Target, a cupin domain-containing protein: MFNAPMLTLEKLADSQPLPLLNQRTWGAFSILDEGARYKIKRVEVKPGHSLGLHLHYHRSEHWIVVAGIAKVTCGDQEILLSANQSSYIPRYTMHCLENPGIVPLILIEVQNGEYLQEDDIVHYQK

Starting design, a 77-residue minibinder: MSERDRRRNELLDRLLVRGDQSPETVEEALAFLDEQGILSRRLRRLGREAMRTGSFEAAALFRAYFIVAVPAADARR

Structure prediction before any mutation:
Amino acid sequence: MFNAPMLTLEKLADSQPLPLLNQRTWGAFSILDEGARYKIKRVEVKPGHSLGLHLHYHRSEHWIVVAGIAKVTCGDQEILLSANQSSYIPRYTMHCLENPGIVPLILIEVQNGEYLQEDDIVHYQK
Amino acid sequence: MSERDRRRNELLDRLLVRGDQSPETVEEALAFLDEQGILSRRLRRLGREAMRTGSFEAAALFRAYFIVAVPAADARR
Repeated sequence: MFNAPMLTLEKLADSQPLPLLNQRTWGAFSILDEGARYKIKRVEVKPGHSLGLHLHYHRSEHWIVVAGIAKVTCGDQEILLSANQSSYIPRYTMHCLENPGIVPLILIEVQNGEYLQEDDIVHYQK
Repeated sequence: MSERDRRRNELLDRLLVRGDQSPETVEEALAFLDEQGILSRRLRRLGREAMRTGSFEAAALFRAYFIVAVPAADARR
């Protein structure tokens, strides 16, 4: 797999914003790069919003905060992260990303695994 | 666990858990990738940009690609 998503980012960074921004009620994300066993996203979460509690069977994730404050629930642990801090989410582990602050939360999400389609997700009430 | 796995995990801990983006740690990460034969031009440029600017976004992207460059079996940590 030869760098097609990265080439797109480099070309667009010269003169344009990031390409497709996937809008959600909690904010938005862009896919910055992907390969057979990884995906890298830039994620923006509106103040006071969260992505909801969920887990993935076939991937792990790293969340690396760029700006704002992230409230991360991972298993039974809860931690606040600020810029430059990060958290690791193992496979099959309940987790939630929340922005408890008053400015946008921006982070880089790295997914690693054998199956990275968006249907690998189990949502939990609450 | 191999010695290379321990060294990579230690670098991941410093870069991610401790938030260490010092030029020294970034250089050690680059050297490790070079020793493994998996240091790309892009990853080298991201590391240098992070060291040069101190940008949190550049540092986060460098860390993201460092994580991606490691073998999948080690990514579970």

The site lies mostly on the target's β-strands, where hydrophobic Leu32, Ile40, Ile64, Val66, Ile108 and Val110 are accompanied by polar Asp33, Arg42, His62, Asn84 and Ser86. The binder covers it mainly with helix 4, with further contacts from helix 1, the following loop and helix 3. All structures and outcomes here are computed rather than measured, and real binding may differ.

Substitutions always refer to the binder. Each round modifies the reference, meaning the best design so far, and is compared with it.

## Round 1

Predicted affinity for the target after p.Glu57Ser/p.Leu61Phe/p.Arg63His is greatly reduced. In the reference, binder Glu57 forms a salt bridge with target Arg42, binder Leu61 rests on target Ile108, and binder Arg63 lies against target Ile64 while hydrogen bonding to target Asn84. The variant cannot be placed reliably, so its contacts are unknown, and no single substitution can be blamed. The starting design remains the reference.

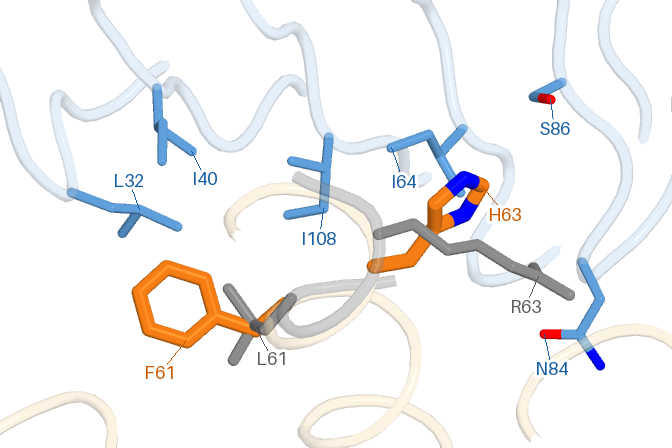
Binder p.Arg63His/p.Leu61Phe, with old side chains in gray and new ones in orange, near target Leu32, Ile64, Asn84 and Ile108 in blue. Only one of the repeated predictions is pictured each time, with dashes for its possible hydrogen bonds; the discussion ignores those that don't recur across predictions.

## Round 2

The computed effect of p.Phe56Arg on binding, judged against the reference, is neutral. Arginine preserves this helix 4 position's packing against target Ala83 and Asn84 and adds a hydrogen bond to the backbone of target Val66. The binder shifts, its Arg42 gaining a salt bridge to target Asp33 and its Arg63 losing a hydrogen bond to target Asn84. These changes may offset one another, and the substitution is dropped.

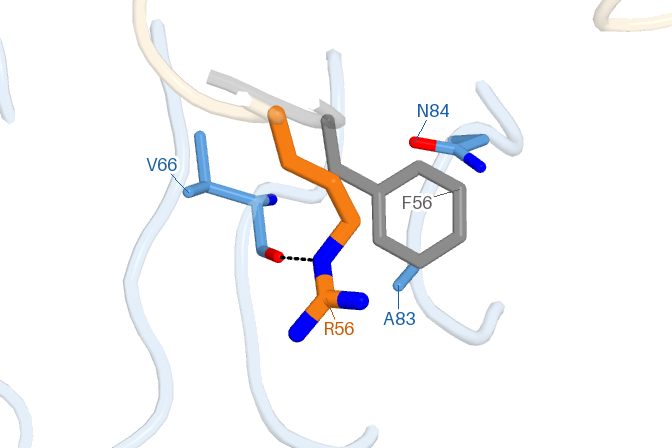
Binder p.Phe56Arg beside target Val66, Ala83 and Asn84.

## Round 3

Following p.Arg42Asn/p.Tyr65Asn/p.Arg76Tyr, the binder is expected to hold the target less tightly. In helix 3, binder Asn42 lacks the charge that paired with target Glu10. In helix 4, binder Tyr65 hydrogen bonds to target Asp33 and covers target Ile40, whereas the shorter asparagine hardly reaches either. Binder Tyr76 only grazes target His62. Either loss could contribute, and none of the three is kept.

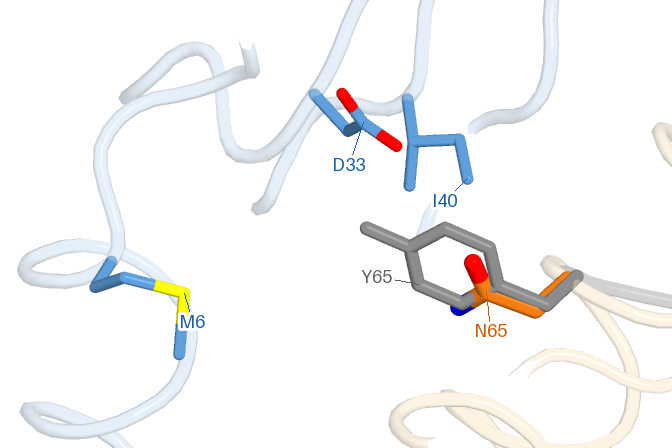
Binder p.Tyr65Asn with target Met6, Asp33 and Ile40.

## Round 4

Modelled affinity after p.Leu16Arg/p.Ala58Asp/p.Arg63Ala stands about level with that of the reference. Binder position 16, in helix 1, gives up target His62 and Ile64 and engages only target Ser86. Binder Asp58 finds no steady partner, and binder Ala63 loses the hydrogen bonds to target Asn84. Packing against target Ile108 and Val110 also disappears. The contacts do not explain why so much loss is tolerated. The reference stays.

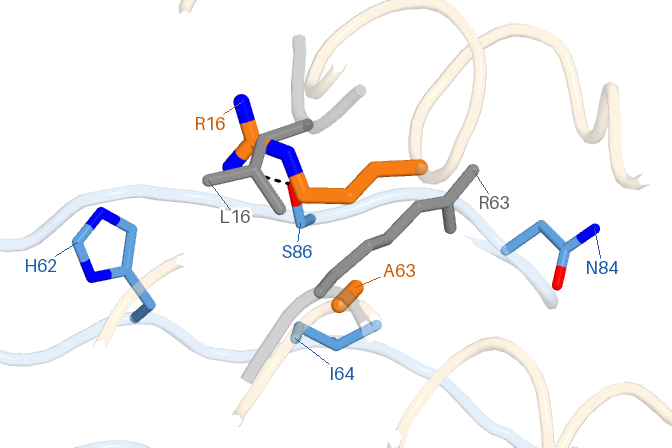
Binder p.Leu16Arg/p.Arg63Ala with target His62, Ile64, Asn84 and Ser86.

## Round 5

For p.Arg76His, the prediction is essentially no effect on binding. The original loop arginine has no lasting contact with the target, and histidine merely brushes target Tyr88, suggesting a peripheral position. Binder Arg42 again pairs with target Asp33 without evident benefit. The substitution is not retained.

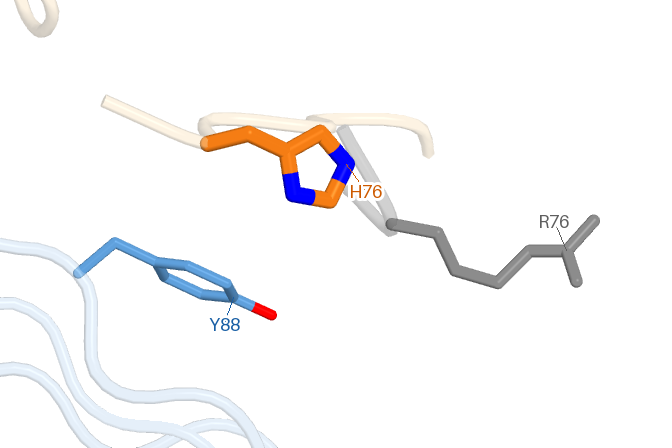
Binder p.Arg76His near target Tyr88, with the old binder overlaid on the new pose.

## Round 6

Taken on its own, p.Gln21Asp appears binding-neutral in the model. In the loop after helix 1, packing against target Asn84 gives way to a hydrogen bond with the same residue, plausibly an even trade. The salt bridge between binder Arg42 and target Asp33 appears here too. The binder keeps Gln21.

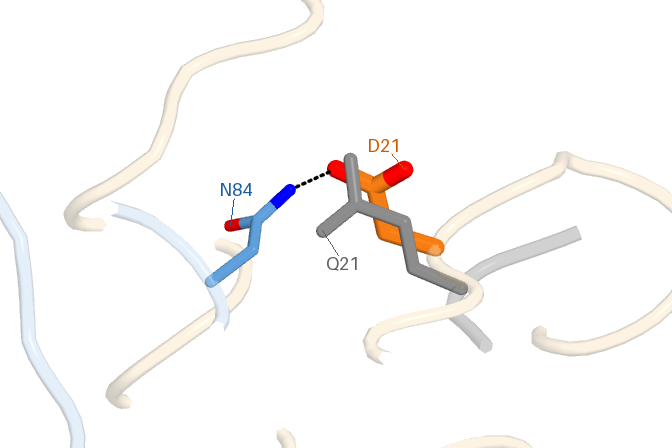
Binder p.Gln21Asp beside target Asn84.

## Round 7

After p.Leu16Trp/p.Val17Leu/p.Glu57Asp, predicted affinity for the target is reduced. Binder Trp16 keeps the backbone hydrogen bond to target Ser86 and still meets target His62, but leaves target Ile64 for target Ser87 and Tyr88. Binder position 17 stays marginal. Binder Asp57, one methylene shorter than glutamate, loses the salt bridge to target Arg42. The binder shifts, and its Ala60 and Ile67 come away from target Ile108 and Val110. Poorer seating may contribute, although round 4 tolerates similar packing losses. The set is discarded.

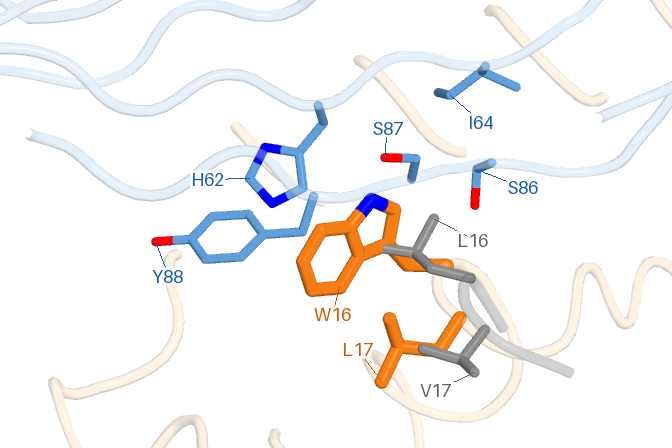
Binder p.Leu16Trp/p.Val17Leu with target His62, Ile64, Ser86, Ser87 and Tyr88.

## Round 8

Judged against the reference, the effect of p.Leu61Phe on predicted binding is neutral. The ring maintains contact with target Ile108 and reaches target Leu32 as the pose adjusts. There seems to be room for a larger hydrophobic group, so this substitution alone is unlikely to account for round 1. It is not carried forward.

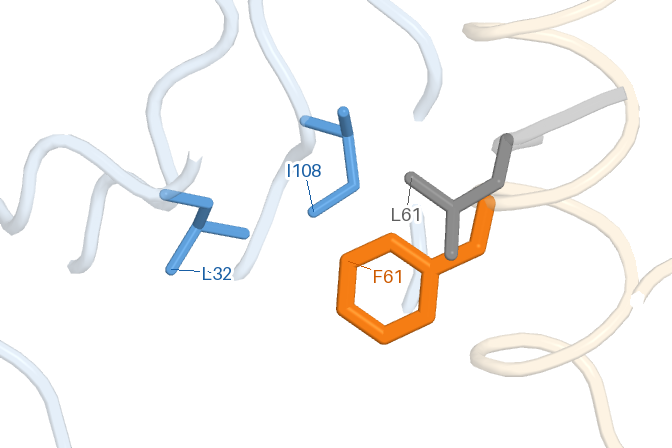
Binder p.Leu61Phe with target Leu32 and Ile108.

## Round 9

Following p.Arg63Lys, the binder is predicted to bind more tightly. Lysine retains the positive charge, the packing against target Ile64 and the hydrogen bond to the backbone of target Asn84, but drops arginine's other hydrogen bond to that residue. No new contact explains the gain, though the smaller amine may fit more easily than a broad guanidinium group. This design becomes the reference.

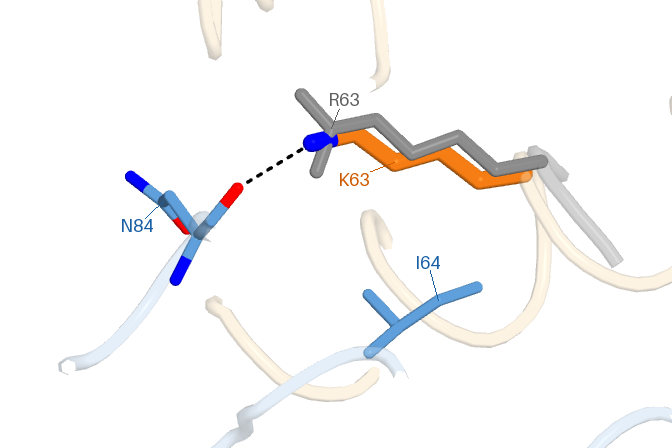
Binder p.Arg63Lys with target Ile64 and Asn84.

## Round 10

Computed affinity after p.Ala64Arg falls far below that of the reference. Binder Ala64 sets its methyl group against target Ile40, and with arginine there the model finds no dependable binding arrangement. Probably helix 4 lies too close to the hydrophobic strands to admit a long, charged side chain. Alanine stays.

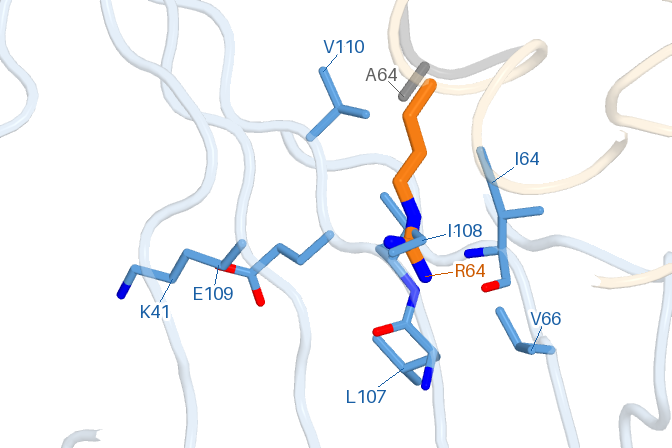
Binder p.Ala64Arg overlaid on the earlier design's pose, among target Lys41, Ile64, Ile108 and Val110.

## Round 11

For p.Phe56Asn, the predicted effect on binding is favorable. In the current reference, binder Phe56 leans on target Val66, Ala83 and Asn84. Asparagine keeps the contact with target Val66 and hydrogen bonds to target Asn84, so a compact amide seems to suit this partly polar spot better than a ring. The substitution joins binder Lys63 in the reference.

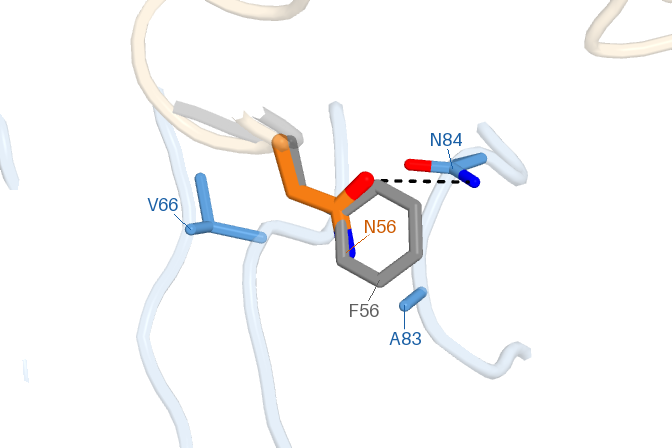
Binder p.Phe56Asn beside target Val66, Ala83 and Asn84.

## Round 12

By itself, p.Gln21Lys appears neutral for modelled binding. Binder Gln21 now both touches and hydrogen bonds to target Asn84, while lysine keeps only the packing. Together with round 6, this suggests that the loop position is fairly indifferent to charge. The reference is unchanged.

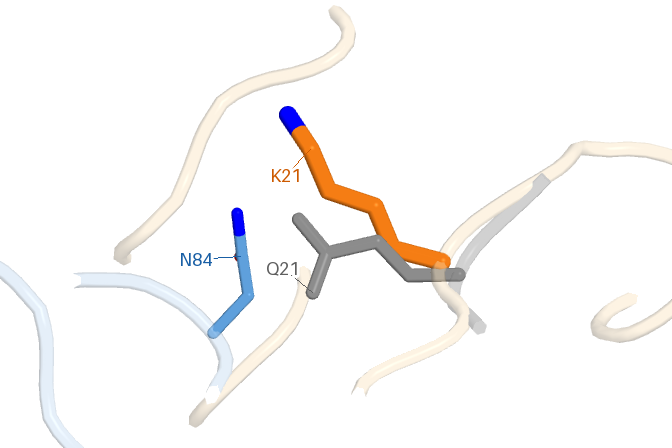
Binder p.Gln21Lys beside target Asn84.

## Round 13

Expected affinity after p.Leu16Met/p.Arg42Lys/p.Ala73Gly is about the same. In a shifted pose, flexible binder Met16 adds packing against target His62 and Ile64 and preserves the backbone hydrogen bond to target Ser86. Binder Lys42 maintains the salt bridge that arginine now makes with target Asp33, and binder loop position 73 still has no steady contact. The interface chemistry is largely conserved, and the set is not adopted.

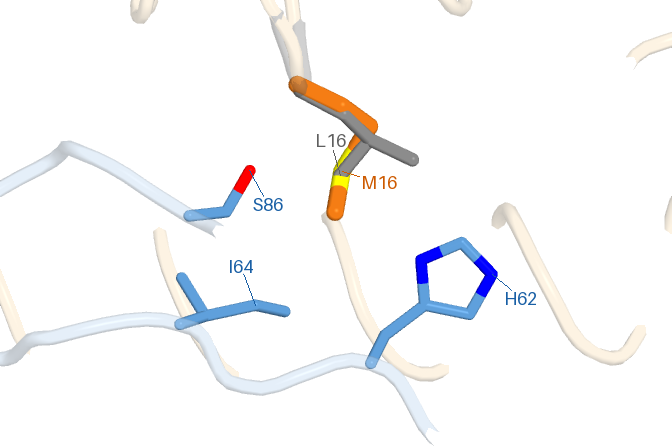
Binder p.Leu16Met near target His62, Ile64 and Ser86, with the old binder overlaid on the new pose.

## Round 14

The modelled effect of p.Tyr65Asn on binding is neutral relative to the reference. The hydrogen bond to target Asp33 and most packing against target Asp33 and Ile40 vanish, as does the salt bridge from binder Arg42, while binder Glu57 gains contact with target Val66. Tyrosine thus seems dispensable. The decline in round 3 may instead reflect its other substitutions, their combination or the different background. The reference keeps tyrosine.

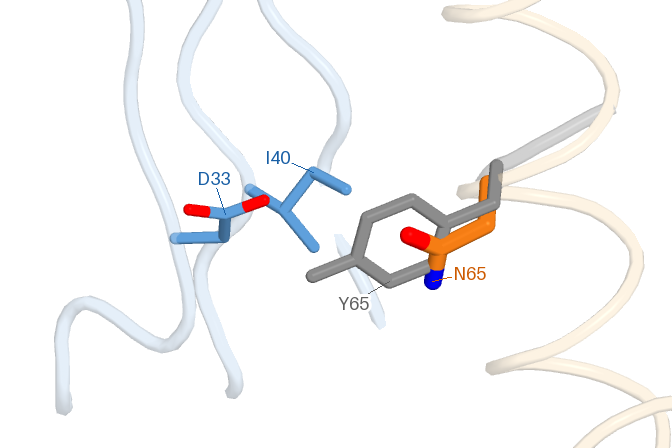
Binder p.Tyr65Asn with target Asp33 and Ile40.

## Round 15

With p.Asn56Arg, the binder is expected to bind less tightly. Arginine rests on target Ala83 but gives up the contact with target Val66 and the hydrogen bond to target Asn84. This agrees with round 2, where arginine only matches phenylalanine, and supports the inference that the short amide fits this spot particularly well. Binder Asn56 stays.

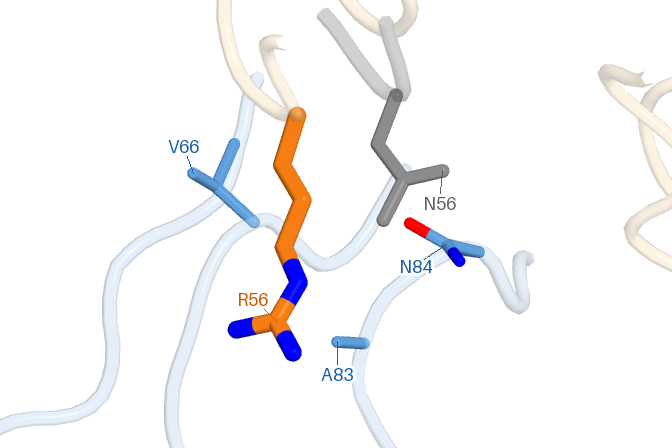
Binder p.Asn56Arg beside target Val66, Ala83 and Asn84.

## Round 16

Predicted affinity after p.Tyr65Arg/p.Ala73Leu/p.Ala75Trp is roughly level with the reference. Binder Arg65 forms a salt bridge with target Asp33 in place of tyrosine's hydrogen bond, but no longer covers target Ile40. Binder loop positions 73 and 75 have no persistent target contact before or after, so their added bulk apparently goes unused. None of the three is kept.

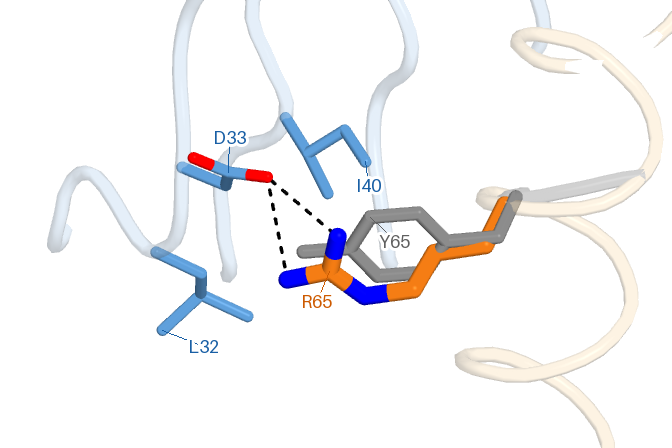
Binder p.Tyr65Arg with target Leu32, Asp33 and Ile40.

## Round 17

For p.Leu16Tyr/p.Ala64Gln/p.Tyr65Ala, the computed effect on binding is strongly unfavorable. In the reference, binder Leu16 makes a backbone hydrogen bond to target Ser86, and binder Ala64 and Tyr65 both meet target Ile40. The variant yields no trustworthy complex. Crowding at binder position 64 would fit round 10, but the other substitutions cannot be excluded. The reference stands.

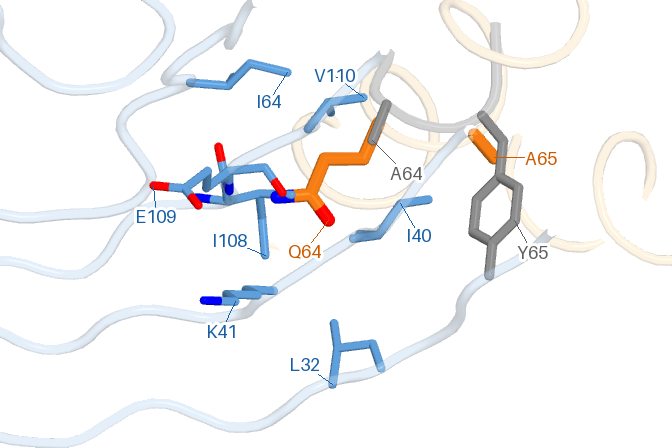
Binder p.Ala64Gln/p.Tyr65Ala overlaid on the earlier design's pose, near target Leu32, Ile40, Ile64 and Ile108.

## Round 18

Taken together, p.Leu12Tyr/p.Leu61Ile/p.Tyr65His appear to favor binding in the model. In helix 1, binder Leu12 has no steady contact, whereas tyrosine, with its ring and hydroxyl, both lies against and hydrogen bonds to target His62. Binder Ile61 reaches target Leu32 as well as target Ile108. Binder His65 keeps target Ile40 but releases target Asp33, and binder Glu57 gains packing against target Val66. The new tyrosine contact is a plausible contributor, though no variant isolates it. All three are carried forward.

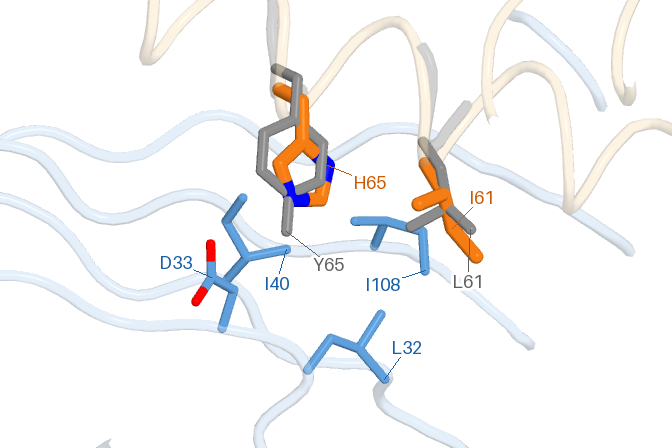
Binder p.Tyr65His/p.Leu61Ile with target Leu32, Asp33, Ile40 and Ile108.

## The resulting design

The best design overall carries p.Leu12Tyr/p.Phe56Asn/p.Leu61Ile/p.Arg63Lys/p.Tyr65His. It is predicted to bind far better than the starting design, with a confidently modelled interface.

Its sequence: MSERDRRRNELYDRLLVRGDQSPETVEEALAFLDEQGILSRRLRRLGREAMRTGSNEAAAIFKAHFIVAVPAADARR

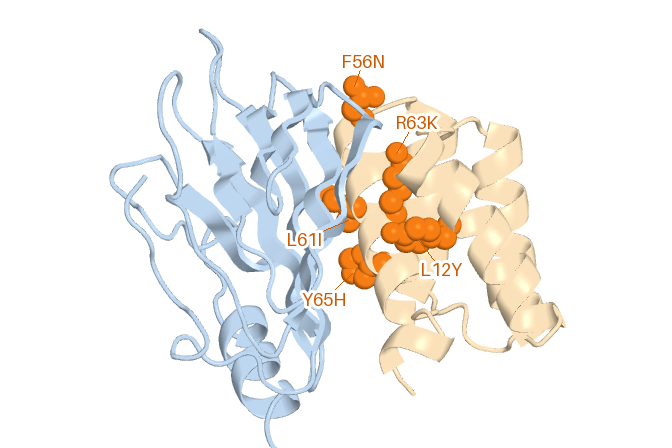
The whole final complex, with the target in pale blue, the binder in pale orange and side chains that differ from the start as orange spheres.

## What the target wants from a binder

The predictions favor a closely seated helix 4 with a compact hydrophobic face. Binder Ala60, Ile61, Ala64, Ile67 and Val68 together cover target Leu32, Tyr38, Ile40, Ile64, Ile108 and Val110. The clearest gains lie around target Asn84: asparagine is preferred to phenylalanine or arginine at binder position 56, and lysine to arginine at binder position 63. Binder Tyr12, Ile61 and His65 are favored as a group. The best design also retains the salt bridge from binder Glu57 to target Arg42 and the backbone hydrogen bond from binder Leu16 to target Ser86, though neither is tested alone.

Binder positions 21, 65 and 76 tolerate some variety, and adding a salt bridge to target Asp33 brings no evident predicted benefit. The predictions argue most strongly against a long side chain at binder position 64. They also suggest caution in shortening binder Glu57, since both combinations that do so fare worse.